Client: Which surface does my nanobody cover? Its target is a Piwi domain-containing protein from flowering plants.

Target sequence: MLQMEKKPAIPLMSRVPIPTMILGMDVSHGSPGRDLPSVAAVVSSLGWPLISRYRASVCTQSPRLEMIDSLFKPEGDDDRGLIRELIEGFGNSCRKLPQQIIIFRDGVSEGQFTQVLNIELQQIIEACKFLQCN

Starting nanobody: DVQLVESGGGLVQPGGSLRLSCAASGDTSGIGIMGWYRQAPGKQRELVATIIGSYVTNYADSVKGRFTISRDNAKNTVYLQMNSLRPEDTAVYYCNAQSYYYGSPPADYWGQGTLVTVSS

A model of the two together, with the target as the first chain:
């Protein structure tokens, strides 16, 4: 049995004094030449300070689009985006909403990195503001 | 290889309304952000509004509460509803699209512009 998953890839969470959610994001693309939707996947930790449980939220999007465009989807007083479900899952599991979010974004080329991260971060910030006001 | 065509500009009285449209054609599946910019004579081009996907909007302070951007992804069309128009809104309005394909550099595309004149 391999034990590779025991290596620390993130800071020791026992040293973080506030509720912190770990968020991983990636977009999966279909084979070249196929017009299949791409899939945005977002995975969050549910526990703190012990990070041993995870939840995923997924959505389809335009083929080959690397930027995730569905993180915040306001409709009236509701948000049907990928992030709200994960923040609420953390809150339900930990009895506290996250006060920090650490984001790991995979699969973004160096030429797109800053722009894609800023646009995805803008959506996450708006989702957090929306949740605080509602 | 993305073409943007604006329409809906024209002459309108102060306090009036116009709806601008921008139809995108070509290789549109990688478009993640669309927006509207404007340029008055002798001025620099300025941001009016952007939309990320179909949901996250941003507006210049000068148009907040009066203008609304929206997008119909099925038709690759973005709209700018302009209400309570003022003479200072007079400008050429340009559509912008930004593309973020996996494995490609980011790209910007611009329309030719549509003139909006707000005058008595």
């Amino acid at each position: 049995m391999l034990q590779m998953e025991k290596k620390p890839a993130i800071p020791l969470m026992s040293r973080v004094p506030i509720p912190t959610m770990i968020l991983g994001m990636d977009v999966s693309h279909g084979s070249p030449g196929r017009d299949l939707p791409s899939v945005a996947a977002v995975v969050s930790s549910l526990g703190w300070p012990l990070i041993s449980r995870y939840r995923a939220s997924v959505c389809t999007q335009s083929p080959r689009l690397e930027m995730i465009d569905s993180l915040f989807k306001p409709e009236g007083d509701d948000d049907r985006g990928l992030i709200r479900e994960l923040i609420e899952g953390f809150g339900n599991s930990c009895r506290k909403l996250p006060q920090q979010i650490i984001i790991f974004r995979d699969g973004v080329s160096e030429g797109q990195f800053t722009q894609v991260l800023n646009i995805e971060l803008q959506q996450i910030i708006e989702a957090c503001k929306f949740l605080q006001c509602n | 290889d993305v073409q943007l065509v604006e329409s809906g500009g024209g002459l309108v009285q102060p306090g009036g309304s116009l709806r601008l449209s921008c139809a995108a054609s070509g290789d549109t599946s990688g478009i993640g952000i669309m927006g509207w910019y404007r340029q008055a004579p002798g001025k620099q081009r300025e941001l009016v509004a952007t939309i990320i996907g179909s949901y996250v909007t941003n507006y210049a302070d000068s148009v907040k509460g009066r203008f609304t951007i929206s997008r119909d992804n099925a038709k690759n069309t973005v709209y700018l509803q302009m209400n309570s128009l003022r003479p200072e809104d007079t400008a050429v309005y340009y559509c912008n699209a930004q593309s973020y394909y996996y494995g490609s550099p980011p790209a910007d595309y611009w329309g030719q512009g549509t003139l909006v004149t707000v005058s008595s």

Consultant: It covers a helical face running from target Q112 to Q123, plus neighboring loops around H29 and from P63 to P74. Numbering is sequential along each chain, with no antibody scheme. The structures are models, so every binding effect here is a prediction.

Client: The first round is I52L/Y100S. In CDR2, I52 rests on target M67, I119 and Q123. In CDR3, Y100 contacts target M67, Q115, V116 and I119, with a backbone hydrogen bond to E66. Does this weaken binding?

Consultant: Yes, predicted binding is far weaker, and no reliable pose emerges. Losing the ring and reshaping I52 may disrupt hydrophobic packing, though their shares can't be separated.

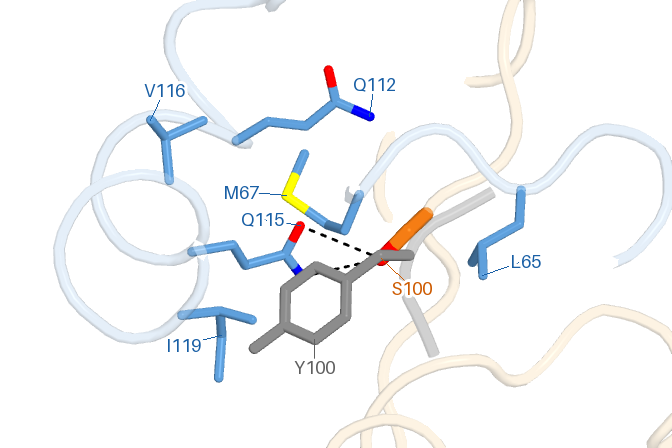
Y100S near target M67, V116 and I119, with the old side chain gray, the new one orange and target residues blue. In every panel, a dashed line is a polar contact in that particular model; a bond that most other predictions lack is treated as absent in the text.

Client: Y55 in CDR2 lies against target K73 and P74. Would Y55F/Y100F be a gain or a loss?

Consultant: Neither, by prediction. F55 keeps the same partners, and F100 loses only target Q115. Both hydroxyls seem dispensable, so the starting design stays.

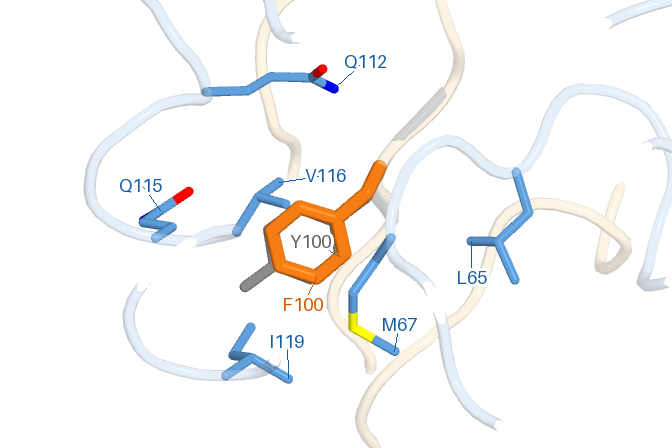
Y100F near target M67, Q115, V116 and I119.

Client: Neither S54 in CDR2 nor D108 in CDR3 touches the target consistently. Does S54D/D108E enhance binding?

Consultant: No, predicted binding is about the same, and the pair is dropped. Small contacts appear elsewhere, but neither new side chain engages the target, which probably explains the tie.

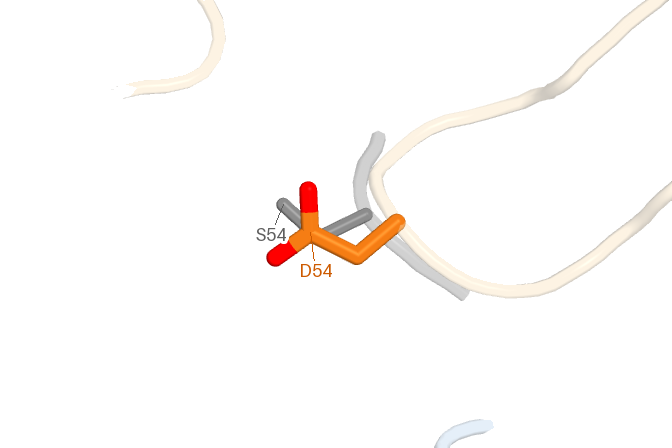
S54D, with no target residue close enough to draw.

Client: What happens to affinity with I52Q alone, at that contact with target M67, I119 and Q123?

Consultant: Predicted affinity falls sharply, and the model finds no convincing complex. A polar amide probably suits the greasy methionine and isoleucine poorly.

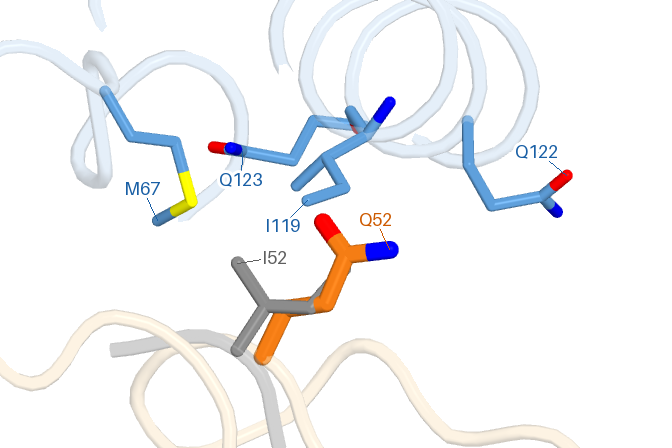
I52Q near target M67, I119, Q122 and Q123.

Client: Y102 in CDR3 touches target H29 and E66, and its backbone bonds to R64. How would you classify Y102H?

Consultant: Affinity-enhancing in the prediction, so it becomes the current lead. Histidine keeps those contacts and adds a hydrogen bond to target E66, plausibly a better match for that acid. Binder K75 also forms a salt bridge with target D69.

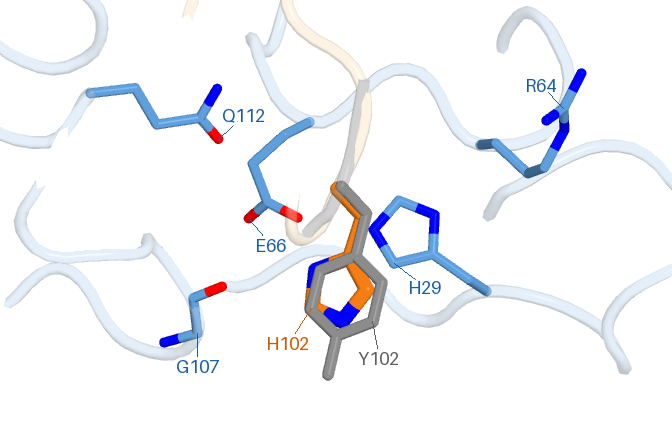
Y102H near target H29, R64 and E66.

Client: How does Y55P, replacing the ring against target K73 and P74, compare with the current lead?

Consultant: It probably underperforms. Proline makes no lasting contact, and binder I52 loses target Q122. Binder S54 gains hydrogen bonds to the target backbone, but they apparently can't replace the ring's packing.

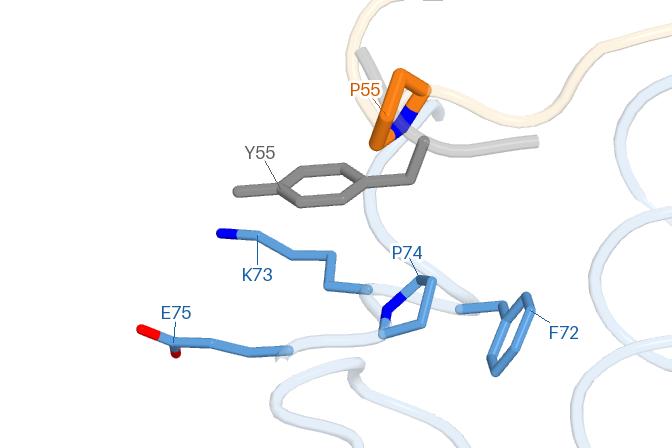
Y55P near target F72, K73 and P74.

Client: Y100 sits on the target's M67 and helix, while Y101 touches target R64 and bonds through its backbone to Q112. Does Y100N/Y101R make a weaker binder?

Consultant: Yes, weaker as modeled. R101 keeps the same contacts. N100 gains a hydrogen bond to target Q115 but loses M67 and I119. The lost packing may be responsible, or the positive charge placed beside target R64.

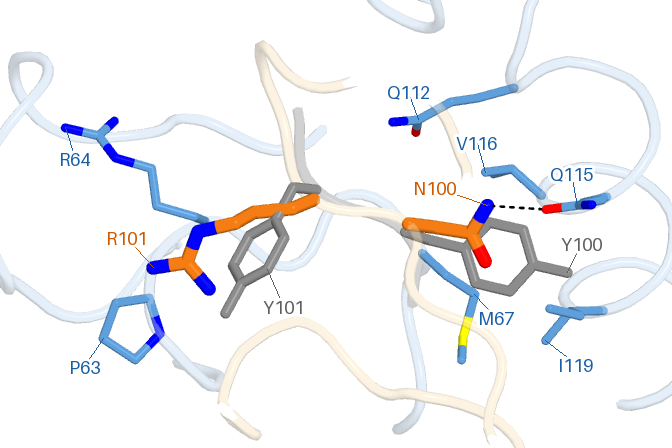
Y100N/Y101R near target R64, M67, Q115 and I119.

Client: In the current lead, I33 in CDR1 only grazes target I119, and G53 in CDR2 hardly reaches target D69. Is I33V/G53S a gain or a loss?

Consultant: A predicted gain, and both are carried forward. V33 settles against target I119 and S53 against D69, while binder V56 trades target F72 for E126. The fit seems closer, though neither substitution can take the credit alone.

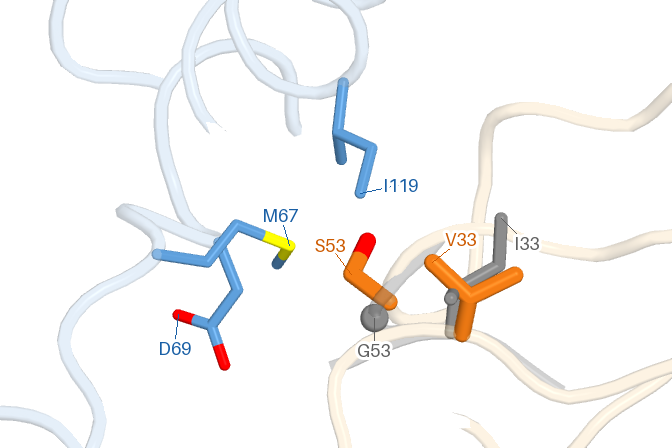
I33V/G53S near target M67, D69 and I119.

Client: I52 now contacts target I119, Q122 and Q123. Does I52V enhance binding?

Consultant: No, it reduces predicted binding. Valine keeps target I119 and Q123 but loses Q122. It is still hydrophobic and branched, but probably too short to fill the space.

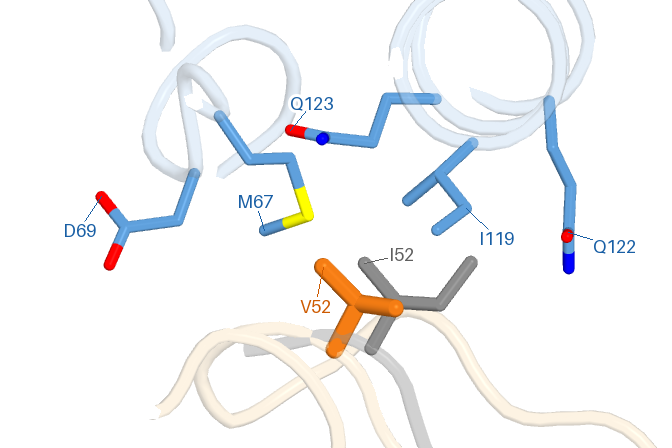
I52V near target I119, Q122 and Q123.

Client: Y100 still spans the target's M67 and helix, and H102 hydrogen-bonds to target E66 and the R64 backbone. What does Y100H/H102K do to affinity?

Consultant: Computed affinity falls. H100 loses target Q115, V116 and I119. K102 still touches target H29 and E66 but gives up the hydrogen bonds. Either loss could matter, and a positive charge near E66 doesn't guarantee a salt bridge.

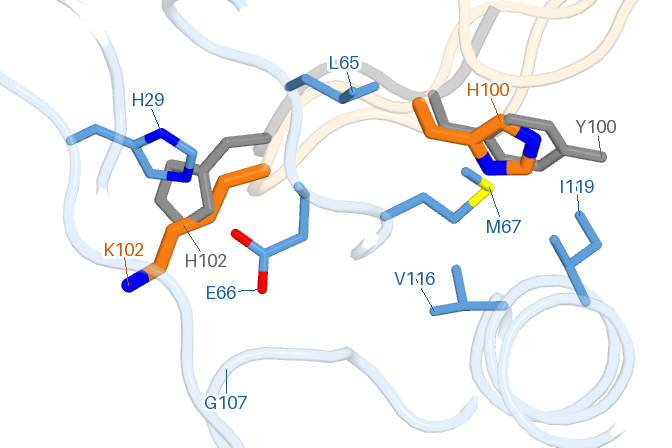
Y100H/H102K near target H29, E66, M67 and V116.

Client: G30 in CDR1 just brushes target L65, and H102 holds target H29, R64 and E66. Where would you class G30V/H102R?

Consultant: As affinity-enhancing by prediction, making it the current lead. V30 rests on target R64. R102 forms salt bridges with target D26 and E66 and a hydrogen bond to the V27 backbone, despite the like charge of target R105 nearby. Arginine's long reach and forked tip plausibly suit this acidic spot, though V30 may contribute too.

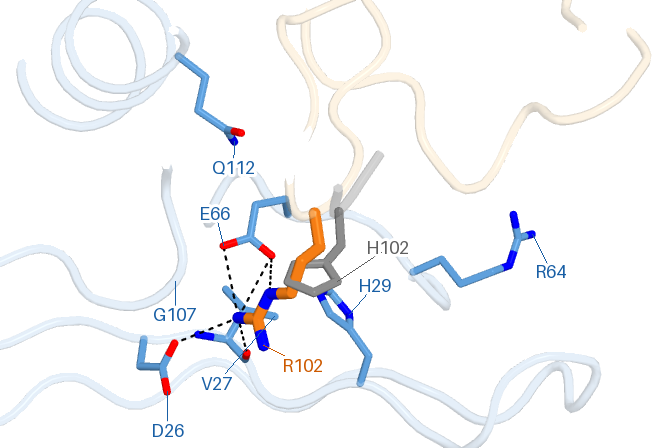
H102R near target D26, V27, H29 and E66.

Client: Y100 now contacts target M67 and V116, while Y101 only skims target R64, E66 and Q112. How does Y100W/Y101N compare?

Consultant: It probably falls short of the current lead. W100 adds target Q115 and I119, N101 makes little contact, and binder S53 loses a hydrogen bond to the target's D69 backbone. The contacts don't clearly explain the drop.

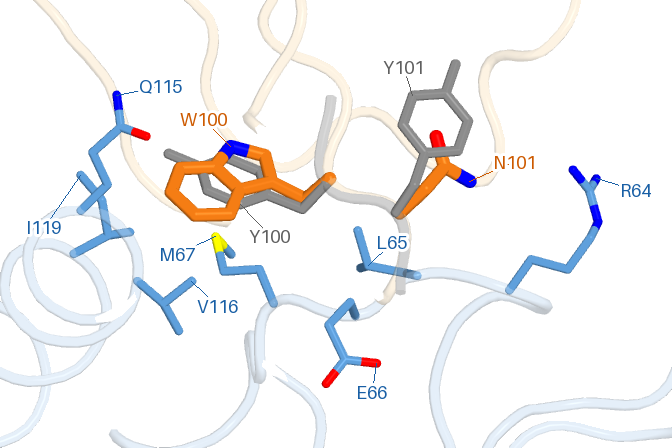
Y100W/Y101N near target R64, M67, Q115 and I119.

Client: G32 in CDR1 makes faint contact with target L65 and M67. I wonder whether G32F weakens binding.

Consultant: It does, drastically in the prediction, leaving no trustworthy pose. There may be no room for a ring, or the loop may need glycine's flexibility.

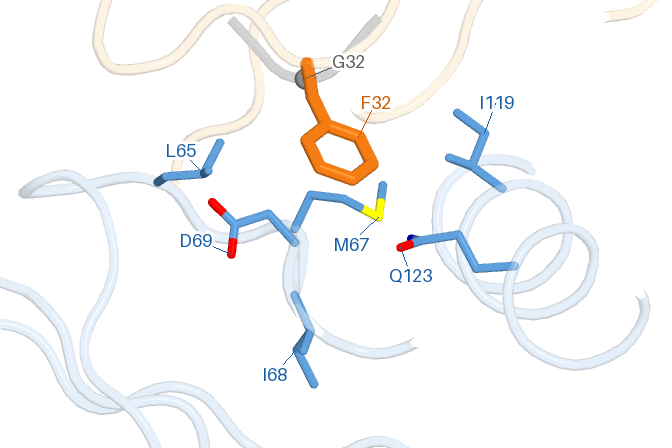
G32F near target L65, M67 and I119.

Client: Back to Y55, against target K73 and P74. Is Y55D a gain or a loss?

Consultant: A predicted loss. Aspartate finds no steady partner, even though the old neighbor was a lysine. Binder S53 and S54 gain hydrogen bonds to target D69, but I52 slips off target M67, I119 and Q122. The ring may help seat all of CDR2.

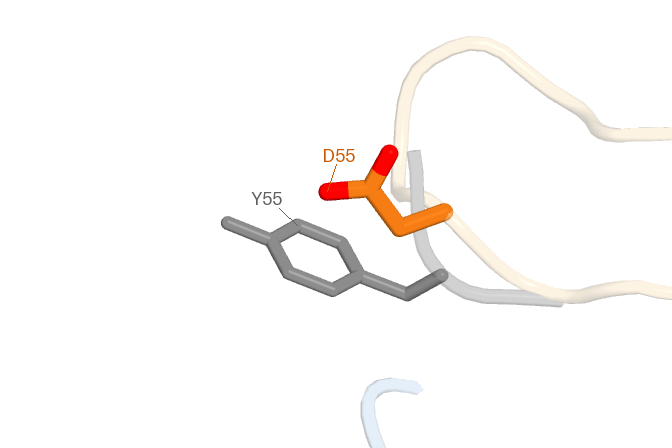
Y55D, with the old binder laid onto the new pose and no target residue close enough to draw.

Client: V56 in CDR2 lies on target Q122, Q123 and E126, and R102 bridges target D26 and E66. Does V56S/R102G improve binding?

Consultant: No, it greatly reduces predicted binding, and no dependable pose remains. Glycine can't make salt bridges and serine offers less packing, so either could be responsible.

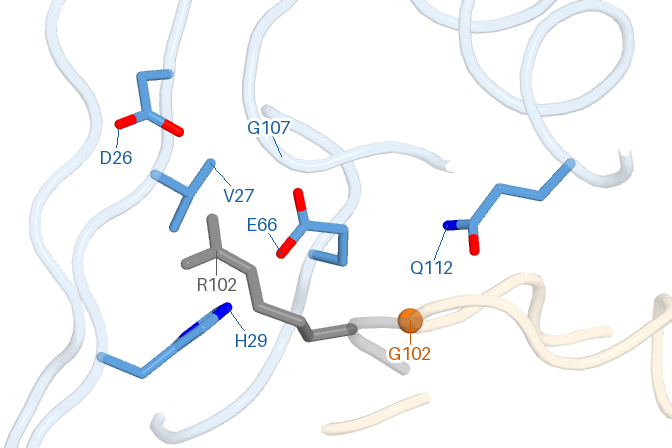
R102G laid onto the earlier design's pose, near target D26, H29 and E66.

Client: I31 in CDR1 scarcely meets target L65. What happens to affinity with I31Y?

Consultant: Predicted affinity drops steeply. Tyrosine is just as marginal against target L65, while contacts in CDR3 shift and R102 loses its salt bridge to target D26. An indirect effect on loop shape is possible, but the contacts don't fully explain so large a fall.

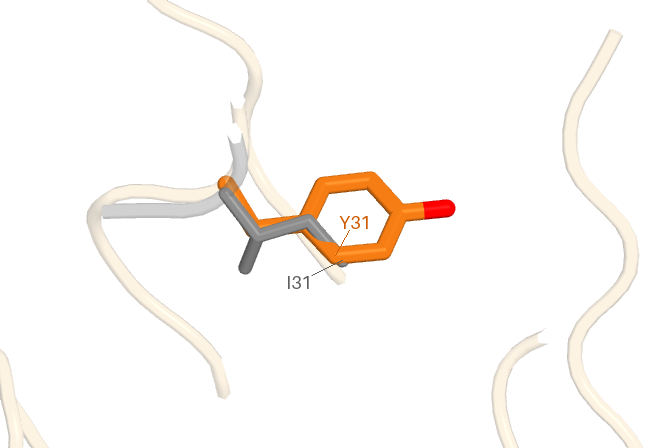
I31Y, with no target residue near enough to show.

Client: I52 contacts target M67, I119, Q122 and Q123, and R102 pairs with target D26 and E66. How would you classify I52W/R102H?

Consultant: Strongly affinity-reducing in the model, with no credible pose. Histidine worked at 102 earlier, so crowding by tryptophan is the likelier cause, though giving up arginine may add to it.

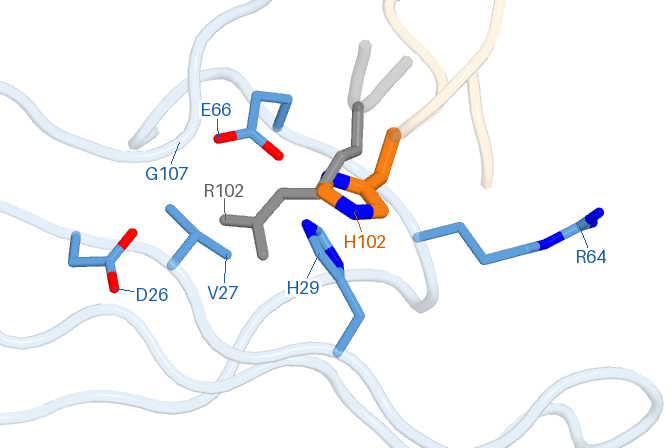
R102H near target D26, V27, H29 and E66.

Client: Which design comes out best overall?

Consultant: The one carrying G30V/I33V/G53S/Y102R. It is predicted to bind far better than the start, and its interface is modeled with confidence.

Final nanobody: DVQLVESGGGLVQPGGSLRLSCAASGDTSVIGVMGWYRQAPGKQRELVATIISSYVTNYADSVKGRFTISRDNAKNTVYLQMNSLRPEDTAVYYCNAQSYYRGSPPADYWGQGTLVTVSS

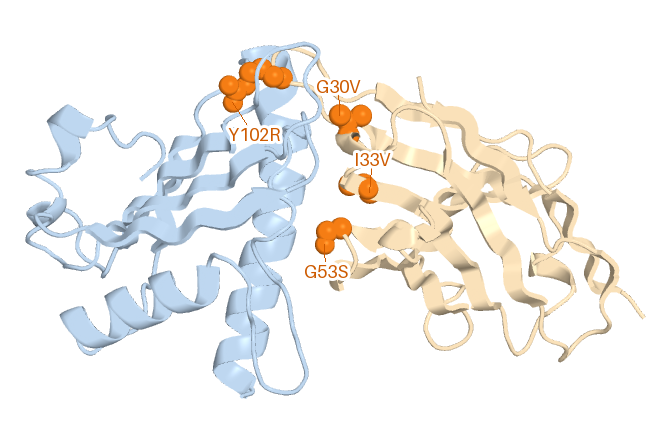
The final complex, with the target pale blue, the binder pale orange and side chains that differ from the start as orange spheres.

Client: So what does this target want from a binder?

Consultant: The predictions favor hydrophobic packing around target M67, V116 and I119. That means isoleucine at binder 52, where every replacement tried fares worse, and tyrosine or phenylalanine at 100, whose backbone bonds to target E66. They also favor a ring at binder 55 against target K73 and P74, and arginine at 102 to reach target D26 and E66, with histidine there also beating tyrosine.

Around those anchors, the models prefer compact residues: binder V30 on target R64, V33 on I119, S53 on D69 and V56 along the helix, although none is tested alone. They argue against large rings at binder 31 and 32, proline or aspartate at 55, and trading hydrophobic packing at 52 or 100 for polar side chains.